# Designing a nanobody against a DUF86 protein

The target is a DUF86 domain-containing protein from a Chloroflexota bacterium.

Target sequence: MTRKRVYTDYLQDIAHYAEKAEQFVAGLDFEHFAANEEKTLAVTHALQIIGEAASHLPASLKQRYPDVSWVDIVGMRNLIVHGYYLVDLEVVWKTVQIDLPPLREVVAKMQRDLEQSDTDA

Starting nanobody, numbered sequentially along the chain: QVQLQESGGGLVQPGGSLRLSCAASGREFEYFSMGWFRQAPGKGREFVASISYDGSTTDYTDSVKGRFTISRDNAKNTMYLQMNNLKPEDTATYYCARRELLFRGGSEERYDHWGQGTQVTVSS

This is the structural model for those sequences.
Amino acid sequence: MTRKRVYTDYLQDIAHYAEKAEQFVAGLDFEHFAANEEKTLAVTHALQIIGEAASHLPASLKQRYPDVSWVDIVGMRNLIVHGYYLVDLEVVWKTVQIDLPPLREVVAKMQRDLEQSDTDA
Amino acid sequence: QVQLQESGGGLVQPGGSLRLSCAASGREFEYFSMGWFRQAPGKGREFVASISYDGSTTDYTDSVKGRFTISRDNAKNTMYLQMNNLKPEDTATYYCARRELLFRGGSEERYDHWGQGTQVTVSS
């Protein structure tokens, strides 16, 4: 198993759980999201997985995509795991609405770049 | 709620040094990336420097690179800005701020909590 294949799995996890988080809130406003504990727990868990997967990506890969604050994505997981009482549902909501769409675009580009590298090689 | 308090500002001559501190309440400090911004009279707030939650990544606006150093001591819930070789154009109110959003840039909208500011005046 190569380092490239391991990165593909982590990128797939980021993409999958970012999409899931957006699906979990689809059709809701913040008030209805915040009132639904099943949804808030599911979204928070998806964000934790995204941060965990990002922590496994090598610094050399992350440096090629500097528009993403990779350290803050990993820090989000650390906040959720170790500072759960500080998790603000408005911040969770904003993360899904504002940060996940551009993250998904960058991850899709990373996935294409890895596939292009295989094809060209 | 987090409270941020800056200190260490003052009047200094050109070429001098100051060290700003930003003290944060509670134990949550270690989970958040932080930044310093400044605002000169009649101007908008501008980014100066940022530091990741664990101190591993720092960023600086071009005009302060090599002169300013951002750091943090998570055991003391404190962030610092060491300012060396100060120039009159560094005169501003300096604000510390906490970053809670994940994505993109040093823009001030990425920072959700702000201190009250501390004045730095560099005058001959």
């Amino acid at each position: 198993m190569t380092r490239k294949r391991v990165y593909t799995d982590y990128l797939q996890d980021i993409a999958h759980y970012a999409e899931k988080a957006e699906q979990f809130v689809a059709g809701l406003d913040f008030e209805h999201f915040a009132a639904n504990e099943e949804k808030t727990l599911a979204v928070t868990h998806a964000l934790q997985i995204i941060g965990e997967a990002a922590s496994h990506l090598p610094a050399s890969l992350k440096q090629r995509y500097p528009d993403v604050s990779w350290v803050d994505i990993v820090g989000m997981r650390n906040l959720i795991v170790h500072g759960y009482y500080l998790v603000d549902l408005e911040v969770v909501w904003k993360t899904v609405q504002i940060d996940l769409p551009p993250l998904r675009e960058v991850v899709a580009k990373m996935q294409r770049d890895l596939e292009q590298s295989d094809t060209d090689a | 709620q987090v409270q941020l308090q800056e200190s260490g500002g003052g009047l200094v001559q050109p070429g001098g040094s100051l060290r700003l501190s930003c003290a944060a309440s509670g134990r949550e400090f270690e989970y958040f990336s932080m930044g310093w911004f400044r605002q000169a009279p009649g101007k908008g707030r501008e980014f100066v420097a940022s530091i990741s939650y664990d101190g591993s990544t720092t960023d600086y606006t071009d005009s302060v690179k090599g002169r300013f150093t951002i750091s943090r001591d998570n055991a003391k819930n404190t962030m610092y800005l060491q300012m060396n070789n100060l120039k009159p154009e560094d005169t501003a109110t300096y604000y510390c701020a906490r970053r809670e959003l994940l994505f993109r840039g040093g823009s001030e909208e990425r920072y959700d909590h702000w201190g009250q500011g501390t004045q730095v005046t560099v005058s001959s």

All structures and binding effects here are computed predictions, untested by experiment.

## The CDR3 hydrophobic stretch and CDR2

Problem: Binder F103 lies against target V68, D99, P102 and L103. What does F103Y do?

Solution: The modelled interaction gets weaker, and the starting design remains the running best. No reliable pose emerges, but the added hydroxyl may suit this largely nonpolar patch poorly.

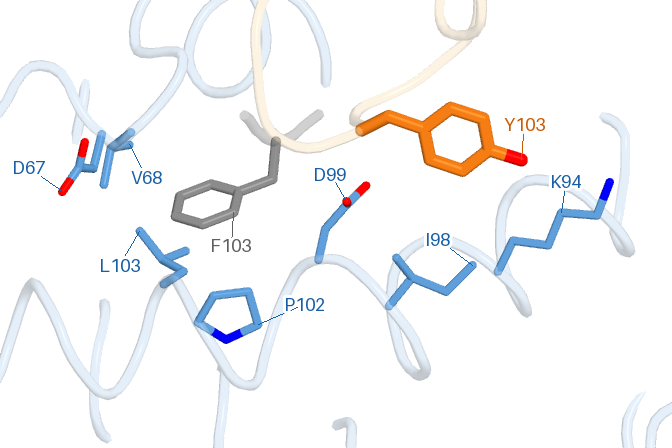
F103Y, with the old side chain gray, the new one orange, and target residues including V68, P102 and L103 blue. Throughout, dashed lines are the polar contacts of just the one model drawn; the text counts only contacts that most of the models share.

Problem: Binder Y53 touches target V71 and G75 and hydrogen-bonds to N78, while binder F103 occupies its nonpolar patch. How does Y53F+F103M fare?

Solution: This candidate weakens the modelled interaction and is dropped. Its placement is uncertain; losing either the hydroxyl at 53 or the ring at 103 could be responsible.

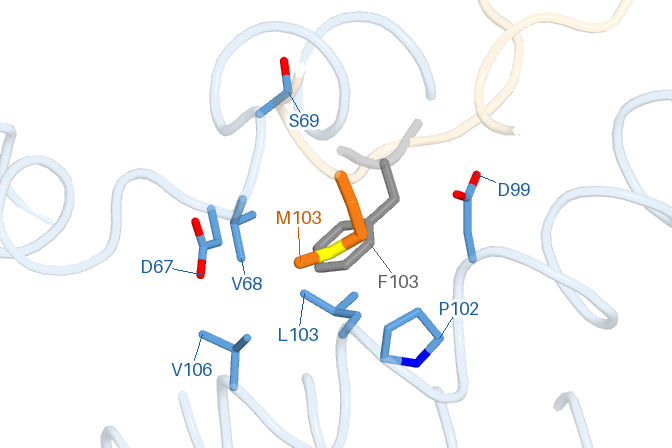
F103M beside target V68, P102, L103 and V106.

Problem: Binder E100 only grazes target V91. What follows from E100L?

Solution: The modelled interaction gets stronger, making this the running best. Leucine rests against target V91 and K94, and binder F103 now reaches target V106. A nonpolar side chain probably suits valine and lysine's hydrocarbon stem better than a carboxylate does.

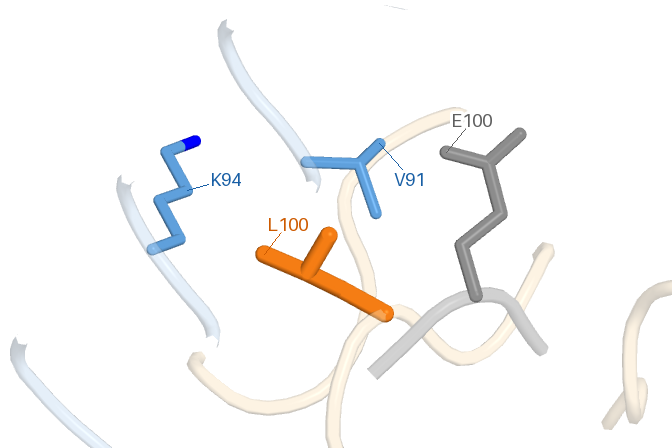
E100L with target V91 and K94.

Problem: Binder L102 contacts target residues including I73, M76 and T95, and binder F103 spans target V68, D99 and V106, among others. What happens with L102K+F103R?

Solution: A much weaker modelled interaction rules the pair out. There is no dependable pose, but burying positive charges among hydrophobic residues is probably costly, even with acidic groups nearby.

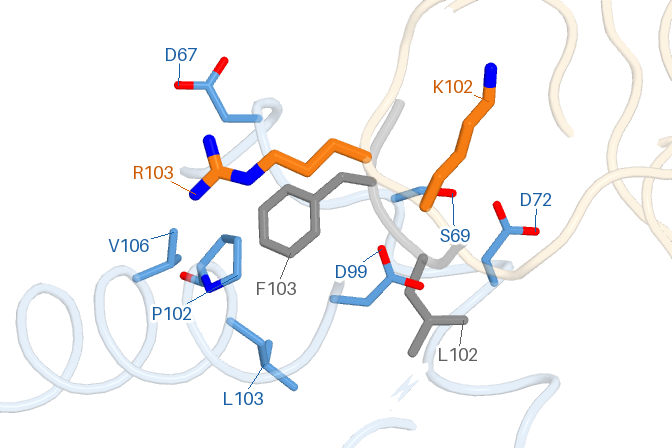
L102K+F103R near target D72, D99, L103 and V106.

Problem: Binder L101 touches target K94, I98 and D99, while binder L102 sits against target D72, I73, M76, T95 and D99. What about L101F+L102M?

Solution: The modelled interaction becomes much stronger, and both changes join the running best. The phenylalanine meets target M76 and V91. The methionine keeps backbone hydrogen bonds to target S69 and D99 and extends to target L100 and L103. Together they appear to fill the hydrophobic surface better, though their contributions cannot be separated.

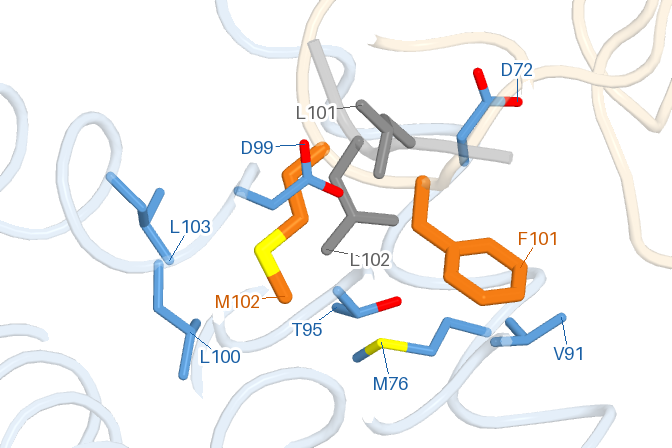
L101F+L102M among target M76, V91, T95, L100 and L103.

## CDR3 and its charged flanks

Problem: Binder R99 forms a salt bridge with target D72. Binder R104 touches target V68 and S69 and pairs backbones with D67. What does R99F+R104G do?

Solution: It greatly weakens the modelled interaction, so both arginines stay. Phenylalanine touches target D72 without balancing its charge, and glycine loses the hydrogen bond to target D67. Either loss could matter.

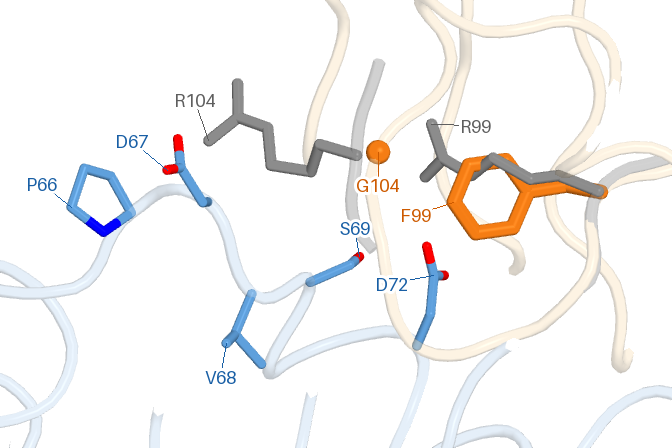
R99F+R104G with target D67, V68, S69 and D72.

Problem: Binder L100 now rests on target K94 and I98. How does L100I compare?

Solution: The modelled interaction is far weaker, and leucine stays. Isoleucine contacts target V91 and K94, while binder F32 loses target V91 and binder Y53 loses target D72. Branching closer to the backbone may disturb neighbouring loops, though the contacts hardly explain so large an effect.

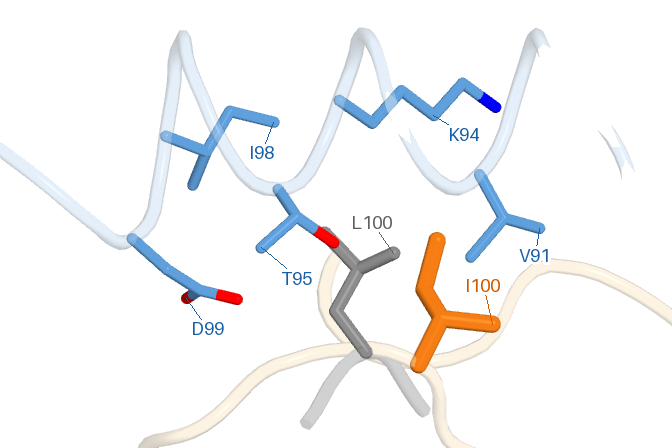
L100I beside target V91, K94 and I98.

Problem: Binder F101 lies against target M76 and V91, with a backbone hydrogen bond to target D99. What comes of F101E?

Solution: The candidate is rejected, its modelled interaction much weaker. Its pose is unreliable, but glutamate presumably sacrifices hydrophobic contact and may repel target D99.

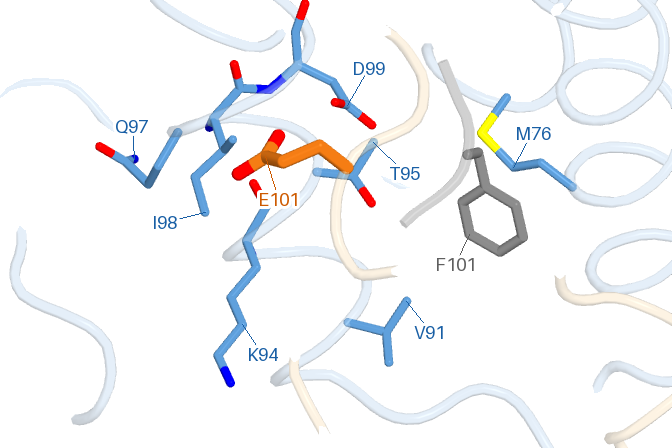
F101E laid onto the earlier design's pose, near target M76, V91 and D99.

Problem: Binder R98 makes only glancing contact with target V91. What is the effect of R98A?

Solution: The modelled interaction weakens sharply, so arginine is kept. Alanine finds no consistent contact, the pose shifts, and binder F32 leaves target L79 and V91. The arginine may support the loop's shape, a role that target contacts would not reveal.

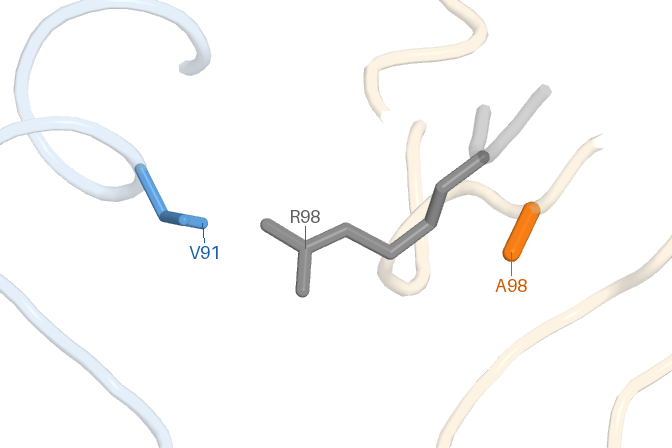
R98A with target V91.

## CDR1 and CDR2 alongside CDR3

Problem: Binder F32 touches target L79 and V91, and binder F101 touches target M76 and V91. How does F32K+F101L fare?

Solution: The modelled interaction gets much weaker, leaving the running best unchanged. Lysine hydrogen-bonds to the target backbone at N78, L79 and V81, and leucine turns to target K94, I98 and D99. These contacts apparently cannot replace the lost aromatic packing.

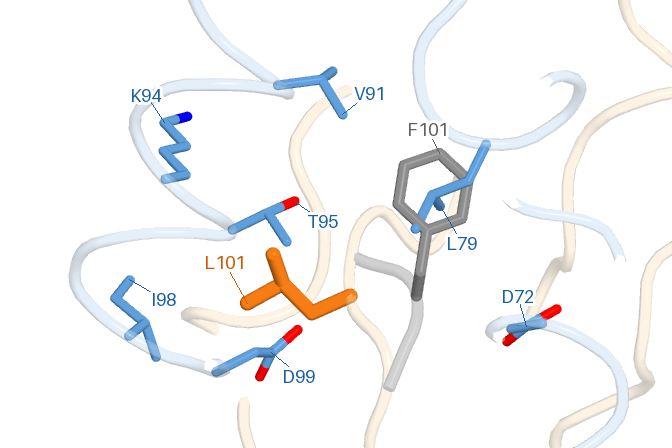
F101L among target V91, K94, I98 and D99.

Problem: Binder S56 brushes target V71, while binder F103 covers target D67, V68, D99, P102, L103 and V106. What does S56T+F103L do?

Solution: It gives a weaker modelled interaction and is discarded. Threonine stays as peripheral as serine, while leucine retains only target V68 and P102. Reduced coverage at 103 is the likelier cause, although it is not isolated here.

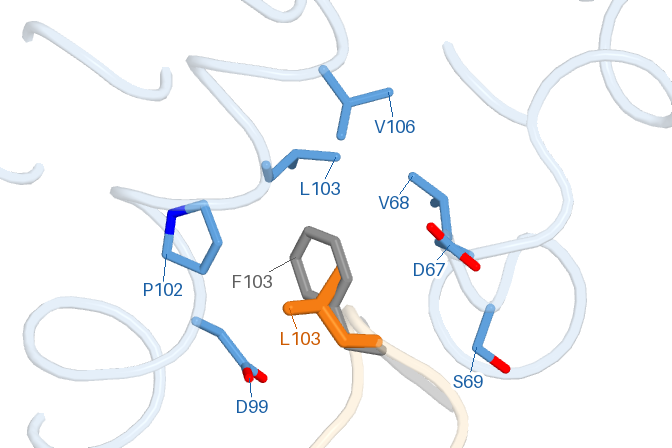
F103L beside target V68, P102, L103 and V106.

Problem: Binder R110 makes a salt bridge with target D99. What happens with R110F?

Solution: The modelled interaction is about the same, and the running best stands. The ring settles against target I98 and P102, plausibly offsetting the lost charge pair.

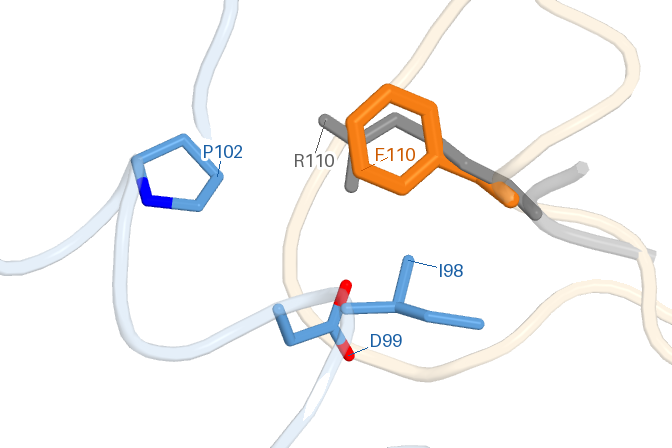
R110F with target I98, D99 and P102.

Problem: Binder F32 leans on target L79 and V91, and binder S33 hydrogen-bonds to target D72. What results from F32I+S33G?

Solution: A stronger modelled interaction makes this the running best. Both new residues merely skim target D72, so their own contacts do not explain the gain. Elsewhere, binder S52, R98 and L100 gain contact with target V71, V91 and D99, respectively. Smaller side chains may let neighbouring loops settle closer.

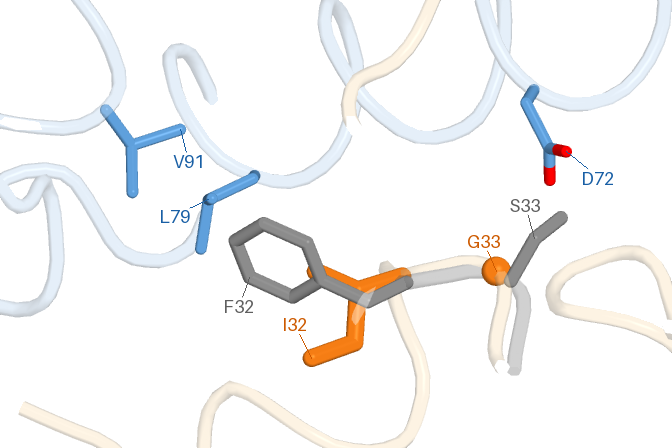
F32I+S33G near target D72, L79 and V91.

Problem: Binder Y31 contacts target N78 and L79, while binder R110 touches target I98 and pairs with D99. How does Y31G+R110Y compare?

Solution: The modelled interaction weakens, and neither change is kept. Glycine scarcely reaches target G75, M76 and L79, and the new tyrosine keeps target I98 without the salt bridge. Since 110 tolerates phenylalanine in an earlier candidate, losing the ring at 31 seems the likelier cause.

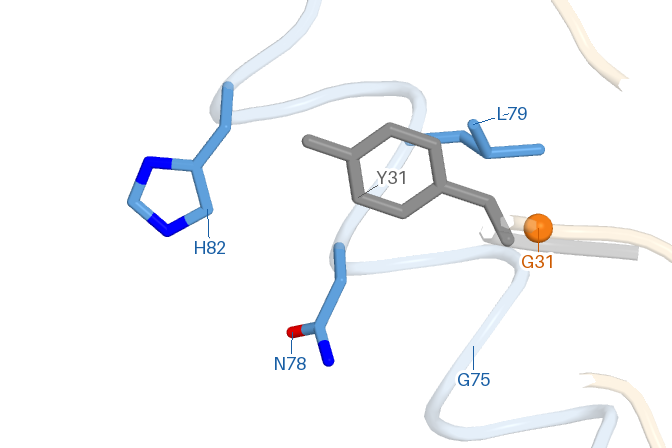
Y31G with target G75, N78, L79 and H82.

Problem: Binder F101 sits on target M76 and V91, and binder E109 on target I98. What does F101L+E109H do?

Solution: The running best holds, as the modelled interaction gets weaker. Leucine touches target M76 and T95 and makes backbone hydrogen bonds to T95 and D99, but misses V91. Histidine hardly meets target I98. Either loss of packing could account for the result.

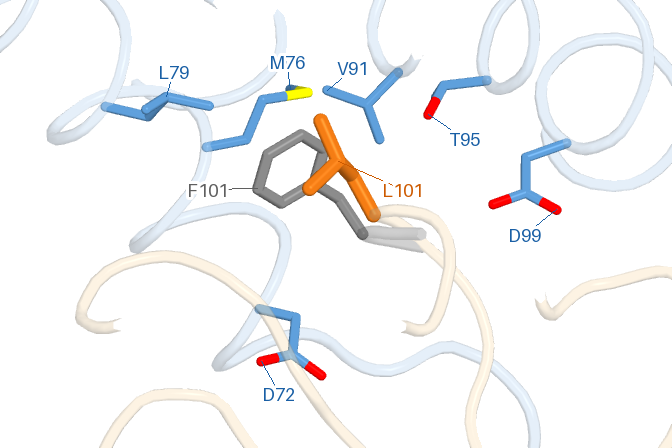
F101L among target M76, V91, T95 and D99.

## The whole interface

The best design carries F32I+S33G+E100L+L101F+L102M. Its pose is confidently predicted, and its modelled interaction is much stronger than the starting design's.

Final sequence: QVQLQESGGGLVQPGGSLRLSCAASGREFEYIGMGWFRQAPGKGREFVASISYDGSTTDYTDSVKGRFTISRDNAKNTMYLQMNNLKPEDTATYYCARRLFMFRGGSEERYDHWGQGTQVTVSS

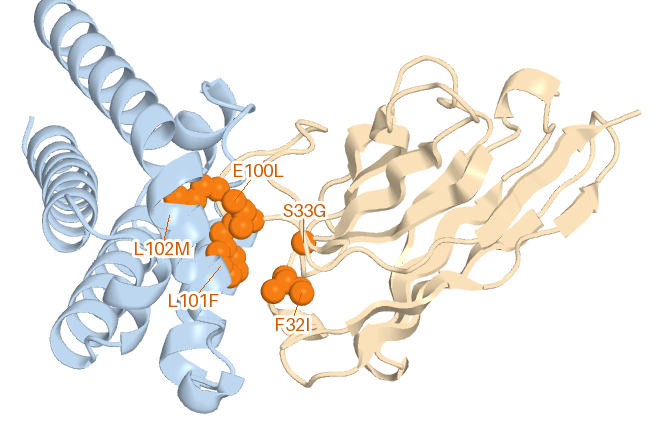
The final complex, with the target pale blue, the binder pale orange and side chains that differ from the start as orange spheres.

The predictions favor a hydrophobic stretch at binder positions 100 to 103, set against the target's helices. That means leucine at 100 for target K94 and I98, phenylalanine at 101 for target M76 and V91, methionine at 102 reaching target L100 and L103, and phenylalanine at 103 for target V68, P102 and V106.

Around this core, they favor keeping binder R98, the salt bridge from binder R99 to target D72, and the backbone hydrogen bonds to target D67 and S69. In CDR1, they favor the smaller pair I32 and G33, and probably a ring at 31. Binder position 110 accepts arginine or phenylalanine.

They disfavor charge within the hydrophobic stretch, and shape matters there too: even isoleucine at 100 or tyrosine at 103 weakens the modelled interaction.